Shaping a Nanobody Against a NUDIX Domain Protein

We start with a 125-residue nanobody that sits against the strands and C-terminal tail of its target, a NUDIX domain-containing protein from Alphaproteobacteria.

Target: MQRWWGEPFSGAKLALIHDGAVVAYRRDEKAGIPFPGQWDLPGGGREGAESPEGCVSRELHEEFGLVLPASRLIWSRRYAARSDAGLCSFFFGAIGCGHEIDRIAFGSEGICWTMMPIDEFVSRQDAVPGLRARLADCVADLGGLGRITPPA

Starting binder: QVQLVESGGGLVQAGGSLRLSCAASGRTVSDLNMGWFRQAPGKEREFVAAIIKDDGAPYYADSVKGRFTISRDNAKNTVYLQMNSLKPEDTAVYYCAARKEGIVNIVGPDSYDYWGQGTQVTVSS

Backbone model:
Amino acid sequence: MQRWWGEPFSGAKLALIHDGAVVAYRRDEKAGIPFPGQWDLPGGGREGAESPEGCVSRELHEEFGLVLPASRLIWSRRYAARSDAGLCSFFFGAIGCGHEIDRIAFGSEGICWTMMPIDEFVSRQDAVPGLRARLADCVADLGGLGRITPPA
Amino acid sequence: QVQLVESGGGLVQAGGSLRLSCAASGRTVSDLNMGWFRQAPGKEREFVAAIIKDDGAPYYADSVKGRFTISRDNAKNTVYLQMNSLKPEDTAVYYCAARKEGIVNIVGPDSYDYWGQGTQVTVSS
Repeated sequence: MQRWWGEPFSGAKLALIHDGAVVAYRRDEKAGIPFPGQWDLPGGGREGAESPEGCVSRELHEEFGLVLPASRLIWSRRYAARSDAGLCSFFFGAIGCGHEIDRIAFGSEGICWTMMPIDEFVSRQDAVPGLRARLADCVADLGGLGRITPPA
Repeated sequence: QVQLVESGGGLVQAGGSLRLSCAASGRTVSDLNMGWFRQAPGKEREFVAAIIKDDGAPYYADSVKGRFTISRDNAKNTVYLQMNSLKPEDTAVYYCAARKEGIVNIVGPDSYDYWGQGTQVTVSS
């Protein structure tokens, strides 16, 4: 992982979009974790000196077994801390393809995963706070976009 | 430091084809995230297509997908937009845009640092 020299940040999340849906998972219900049982997106808290892109790539690999190069992150936004003492976070968007979705190997950190329709995710009251609005921001730009596989 | 010059615009009948060229100088096109935008009179500039630096992955707006193809020729340091099955709604000034650093929003004009002067495409019925 490349060392990050930019603004300190708390974590990064990813909207991995395919066919009008996003990769979503349900958090564990165990005591002591934040937002137990709520719907979440790939990503998590920063580890070490990693970049925001490195953070989301590491979390995607750990949670879903997918390798996604940073060049696939075609949308990003910094979200400011709610208080002067807090850290910003980053939200990324990428367009996935069917073979990537078929290869998901869901890890042990969560109850289940699904390709959740975006309209459903943004309307759910049991989604991790803030993610509905951030996903809506991302989809406002990326929702009408397609990726074409490059020639071999 | 990067300069972009579009060419290939003109008048064409509906159903016809045109190829736009964007010649770059100051940097190799494979080291740039490059895109095409268009602006019709009275409308905001809208995203058409992009080609990502290094691997050359292409992205298209839904309104042009299947009809337009973005490509690059590293030897000529040029990015192309092949426009087929043209419609009167494609009438606009087409702009080439580039960014050296990682893209923040592939469809957002504000994410691109360098712009050409534009080339007019007019599709008659």

Numbering runs sequentially along each chain, without an antibody scheme. The binder's CDR3 loop pairs backbone to backbone with the target strand from Ile74 to Ser76 and reaches target Asp141 on a helix. CDR2 and nearby framework residues meet the target's tail from Gly144 to Ile148. All structures and binding outcomes here are computed, not measured. Each variant is built on the best binder so far, called the template, and compared with it.

If we swap in Ile52Ser and Asn105Val, does the binder hold on any differently? Its Ile52 grazes target Ser71 and Ile74, while its Asn105 rests against target Trp75 and hydrogen-bonds to Asp141. Yes, it is predicted to lose much of its hold. No reliable pose emerges. Valine cannot make that hydrogen bond, though either replacement could be responsible.

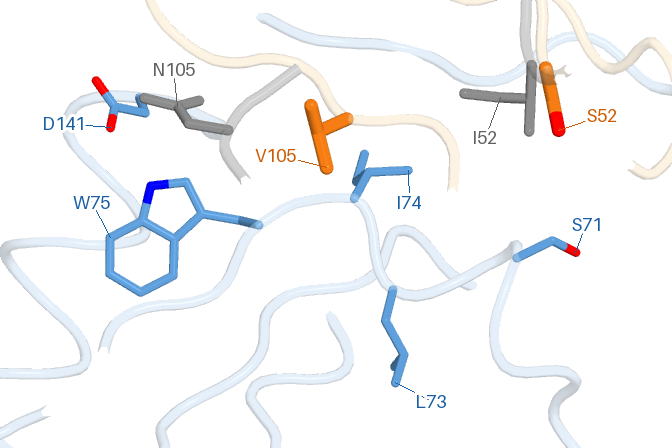
Ile52Ser and Asn105Val, with old side chains gray and new ones orange, appear beside target Ser71, Trp75 and Asp141 in blue. These views use one predicted model apiece and draw its polar contacts as dashes; the discussion ignores those that don't recur across predictions.

What is your verdict on Ile106Thr with Val107Ala: help, hindrance or neither? Binder Ile106 meets target Ile74 through packing and a backbone bond, and binder Val107 leans on target Asp141 and Leu145. A large predicted hindrance. The binder cannot be placed with confidence, perhaps because both replacements remove hydrophobic surface.

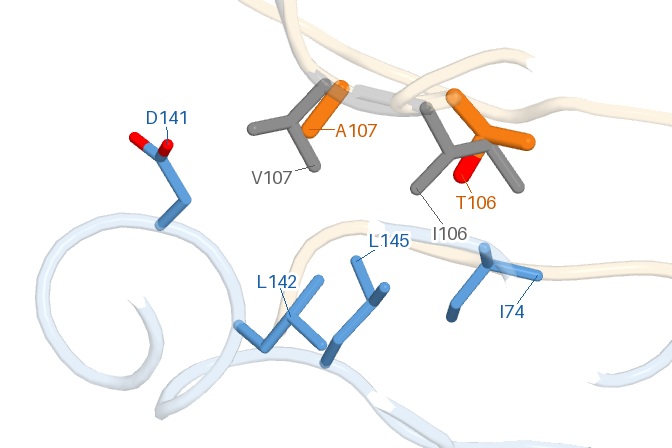
Ile106Thr and Val107Ala appear with target Ile74, Asp141 and Leu145.

Is Asp55Asn with Val104Leu an improvement or a regression? Binder Asp55 just brushes target Ser71, and binder Val104 shares a backbone hydrogen bond with target Ser76. A regression in predicted binding. Both contacts survive, so they do not explain the decline.

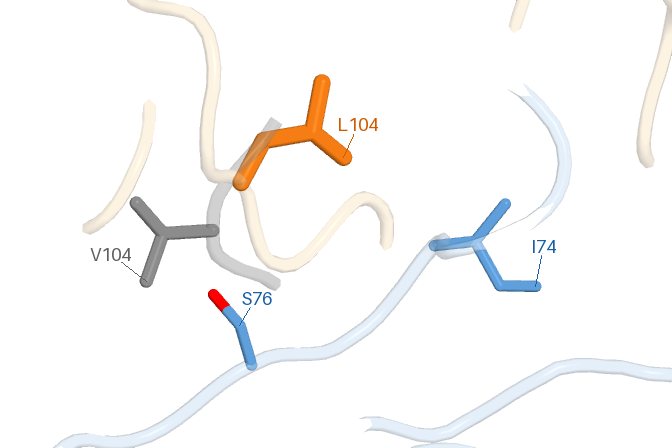
Val104Leu is shown beside target Ile74 and Ser76.

Does Asn105Arg alone change the binder's grip? Recall that the asparagine touches target Trp75 and bonds to Asp141. Yes, the modelled grip is far weaker, and no dependable pose remains. Arginine might seem a natural partner for aspartate, but it is probably too long for this site.

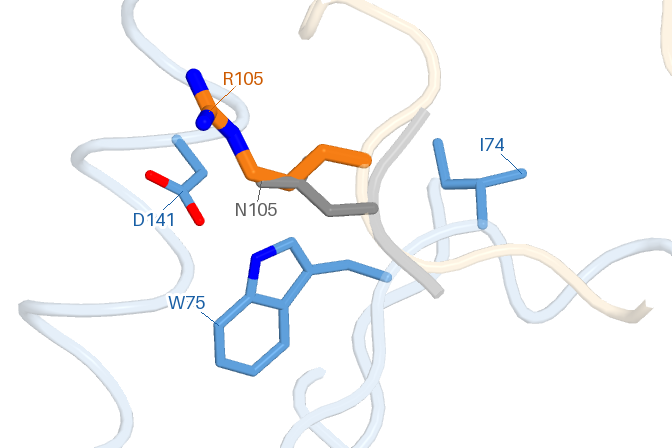
Asn105Arg is drawn with target Ile74, Trp75 and Asp141.

Would Val104Leu with Asn105His help or hinder? The valine pairs with target Ser76, and the asparagine with target Trp75 and Asp141. The pair is predicted to hinder greatly, leaving the pose uncertain. A histidine ring may fit poorly where the small amide sat, although its effect is not isolated.

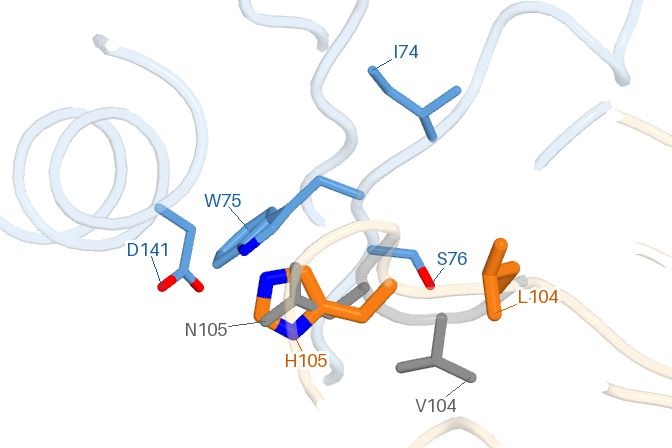
Val104Leu and Asn105His appear near target Trp75, Ser76 and Asp141.

Is Pro58Thr a step forward or back? This CDR2 proline lies against Ile148 in the target's tail. A step forward in predicted binding, and this variant becomes the template. Binder Thr58 now forms a backbone-to-backbone hydrogen bond with that isoleucine. Proline has a constrained backbone and no amide hydrogen, so removing it plausibly lets the chains pair.

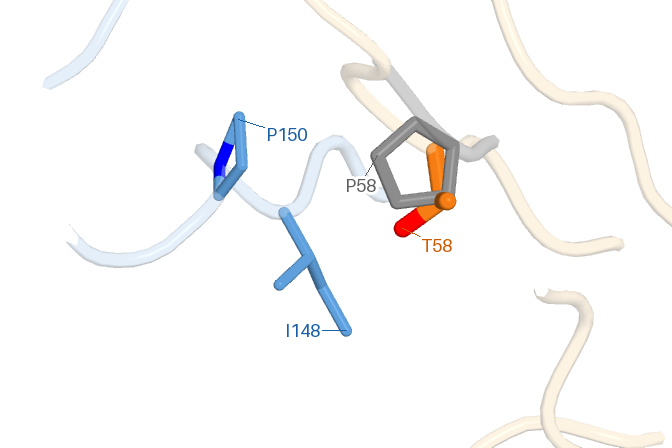
Pro58Thr is shown with target Ile148 and Pro150.

If we introduce Asn33His and Ile103Pro, does the hold change? Binder Asn33, in CDR1, has no lasting target contact, and Ile103, in CDR3, rests on target Ile74. Yes, the binder is expected to hold on better, and both replacements join the template.

Binder His33 only skims target Ser71, but binder Pro103 nestles among target Trp4, Glu53, Phe90 and Phe92. In CDR2, Ile52 settles on target Ser71, while Asp55 gains a salt bridge to target Arg147 and Ala57 packs against that arginine. Contacts with target Leu145 and a backbone bond to Gly146 are lost. Proline's ring often suits aromatic surfaces, a likely contribution, but this variant cannot divide the credit.

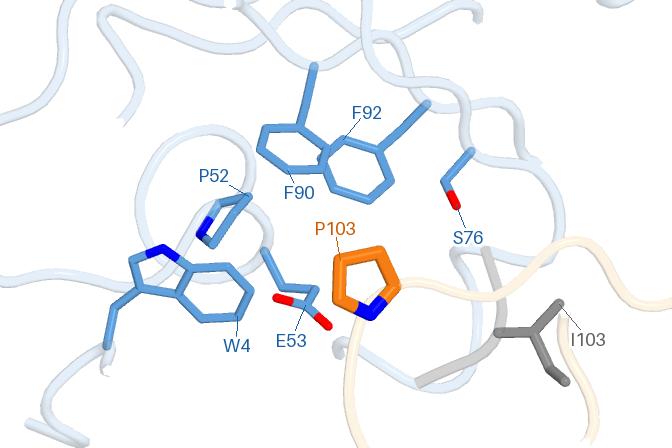
Ile103Pro appears with target Trp4, Glu53, Phe90 and Phe92.

How would you judge Val107His: help, hindrance or neither? The valine presses against target Asp141. A severe hindrance, by prediction. No trustworthy pose is found, suggesting that a larger, polar ring is hard to accommodate beside the helix.

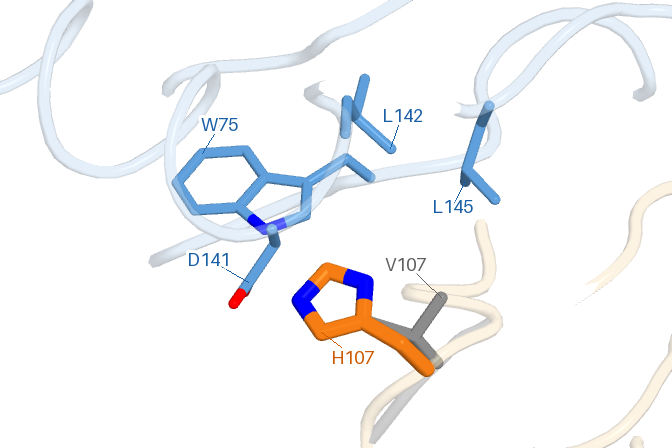
Val107His is drawn beside target Trp75, Asp141 and Leu145.

Does Ile106Met improve on the template or fall behind it? The isoleucine packs against target Ile74 and bonds to its backbone. It falls far behind in computed binding, with no convincing pose. Methionine is also hydrophobic, so isoleucine's particular shape probably matters.

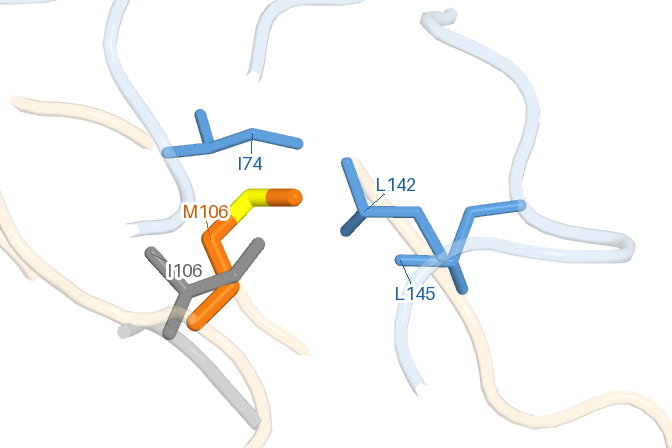
Ile106Met is shown with target Ile74, Leu142 and Leu145.

With Val104Pro, does the binder hold on differently? In this template the valine touches target Ile74, and its backbone bonds to target Trp75 and Ser76. Yes, its predicted hold drops sharply. Proline contacts target Leu73 and Ile74 and keeps the backbone pairing, but an additional bond to Ser76 disappears, and binder Pro103 leaves target Trp4. The missing amide hydrogen is a likely cause.

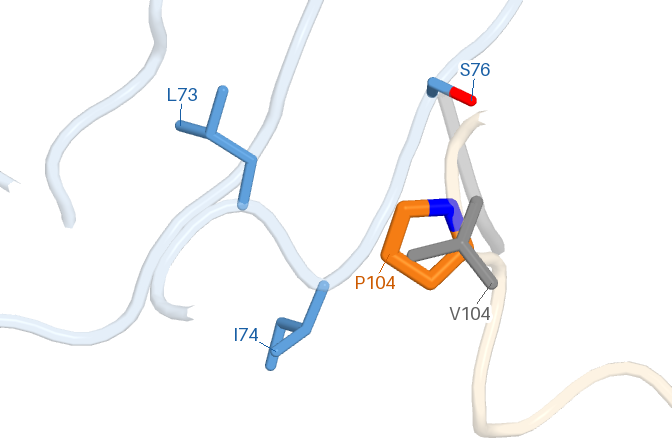
Val104Pro appears beside target Leu73, Ile74 and Ser76.

Are Ile106Val and Val107Tyr together a help or a hindrance? The original residues sit on target Ile74 and Asp141, respectively. A major hindrance to modelled binding. The binder adopts a different pose, with the valine at target Cys112 and Trp113 and the tyrosine at target Thr114, Pro117 and Glu120. Tyrosine may crowd the original site, though both replacements could contribute.

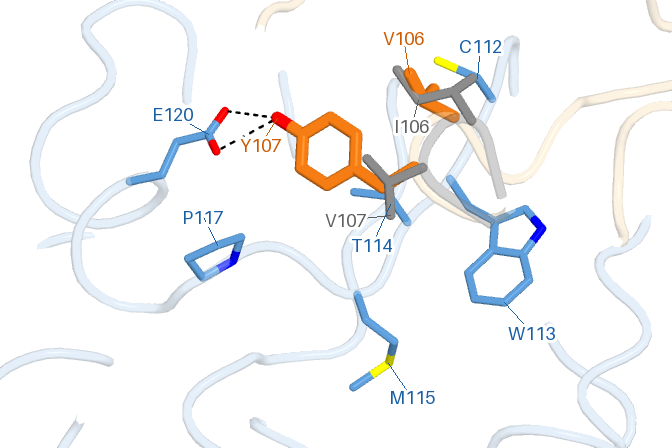
Ile106Val and Val107Tyr are drawn with target Cys112, Trp113, Thr114 and Glu120.

Is Ala57Gln an improvement or a regression? This CDR2 alanine lies against target Arg147. A large predicted regression. Glutamine finds no steady partner, the pose shifts, and the binder loses both its Asp55 salt bridge and its Thr58 backbone bond. Close approach to the tail seems to need a small residue here.

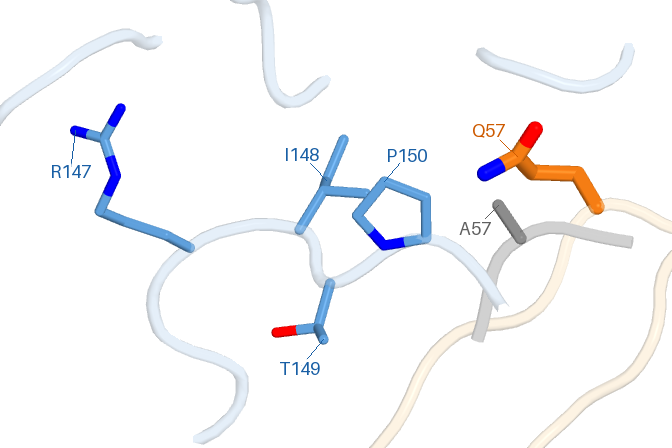
Ala57Gln is shown near target Arg147, Ile148 and Pro150.

Does swapping in Pro103Val alter the grip? The proline contacts target Trp4, Glu53, Phe90 and Phe92. Yes, the computed grip weakens greatly. Valine misses that patch and only brushes target Leu73 and Ile74. Since binder His33 is still present, proline itself appears important, perhaps bending the loop toward a surface that neither valine nor isoleucine reaches.

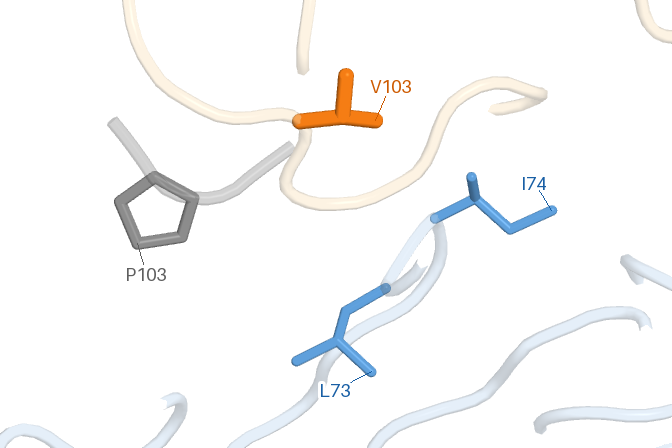
Pro103Val appears with target Leu73 and Ile74.

And your verdict on Asn105Ser: help, hindrance or neither? The asparagine still rests on target Trp75 and bonds to Asp141. A strong predicted hindrance. Serine makes only glancing contact, the pose shifts, and CDR2 loses bonds to the tail. Serine is probably too short, so polarity alone seems insufficient.

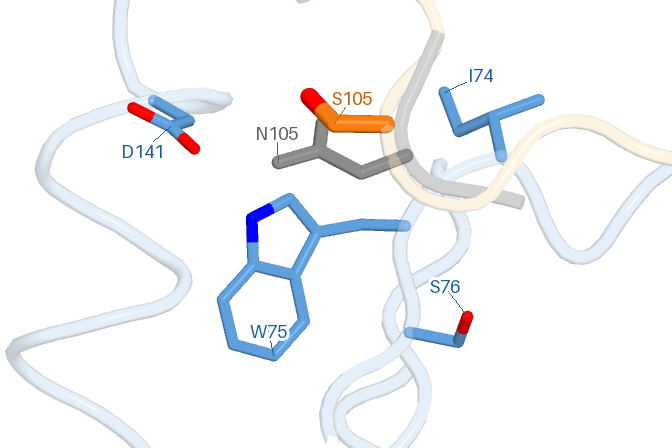
Asn105Ser is drawn beside target Ile74, Trp75 and Asp141.

Is Tyr59His a gain or a setback? This CDR2 tyrosine spans target Ile74, Ile95, Gly146 and Arg147. A large setback in expected binding. Histidine merely grazes target Ile74 and Arg147, and CDR2's bonds to target Arg147 and Ile148 vanish despite new framework contacts. The smaller, more polar ring apparently cannot bridge strands and tail.

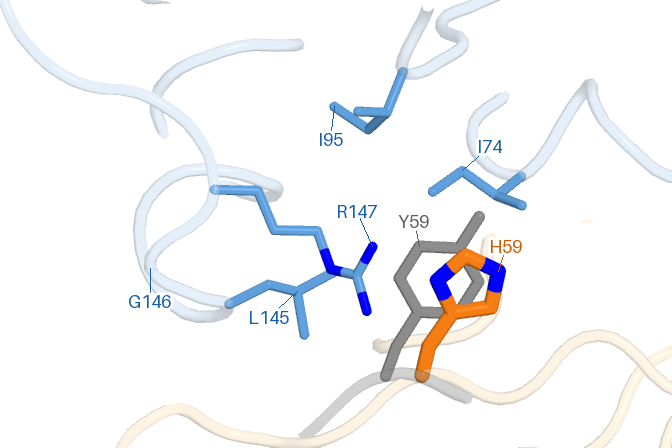
Tyr59His is shown with target Ile74, Ile95 and Arg147.

If we make Gly56Tyr, does the binder hold any differently? This CDR2 glycine hardly reaches target Pro150. Yes, it is predicted to hold far less well. Tyrosine actually packs against that proline, so the contacts do not explain the loss. The loop may need glycine's backbone freedom.

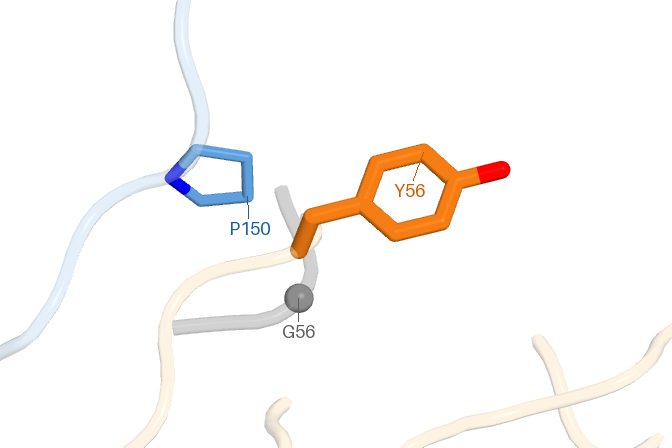
Gly56Tyr appears beside target Pro150.

Would Tyr59Ile with Gly102Pro help or hinder? The tyrosine links target Ile74 and Ile95 with the tail, and the CDR3 glycine lightly touches target Glu53. They greatly hinder predicted binding. In a shifted pose, isoleucine meets target Ile74, Leu145 and Ile148, proline has no stable contact, and the binder's Asp55 salt bridge and Thr58 bond are gone. Losing the aromatic ring or stiffening CDR3 could each be responsible.

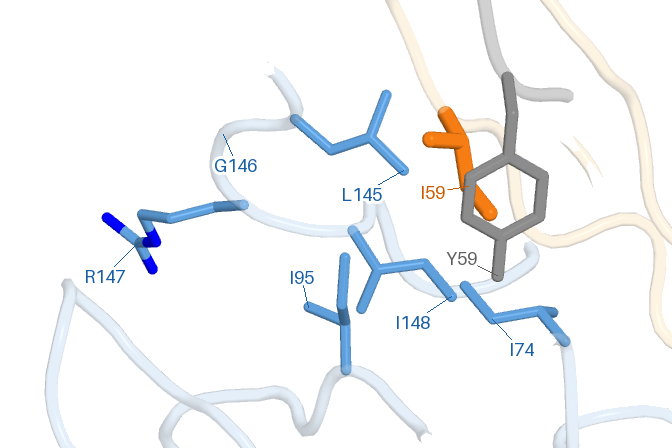
Tyr59Ile is drawn with target Ile74, Ile95, Leu145 and Ile148.

The best design overall carries Asn33His, Pro58Thr and Ile103Pro. It is predicted to bind far better than the start, with a confidently modelled interface.

Final binder: QVQLVESGGGLVQAGGSLRLSCAASGRTVSDLHMGWFRQAPGKEREFVAAIIKDDGATYYADSVKGRFTISRDNAKNTVYLQMNSLKPEDTAVYYCAARKEGPVNIVGPDSYDYWGQGTQVTVSS

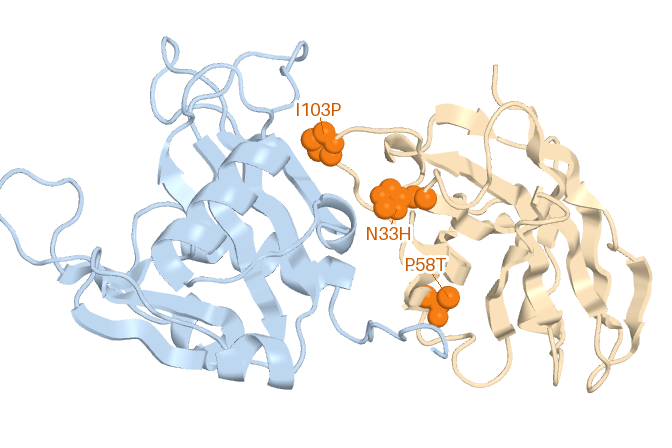
The whole complex shows the target in pale blue and the binder in pale orange, with side chains changed from the start as orange spheres.

So what does this target want? In CDR3, the predictions favor proline at 103 against the target's aromatic patch, with Val104 and Ile106 pairing along its strand. They favor asparagine at 105 and compact valine at 107, both facing target Asp141. In CDR2, they favor glycine at 56, small Ala57 and acidic Asp55 beside target Arg147, a backbone at 58 free to bond with target Ile148, and tyrosine at 59 joining strands to tail.

They disfavor extra bulk at binder positions 56, 57 and 107, proline at 58 or 104, and reshaped side chains at 59, 103, 105 or 106, even when the chemistry looks similar.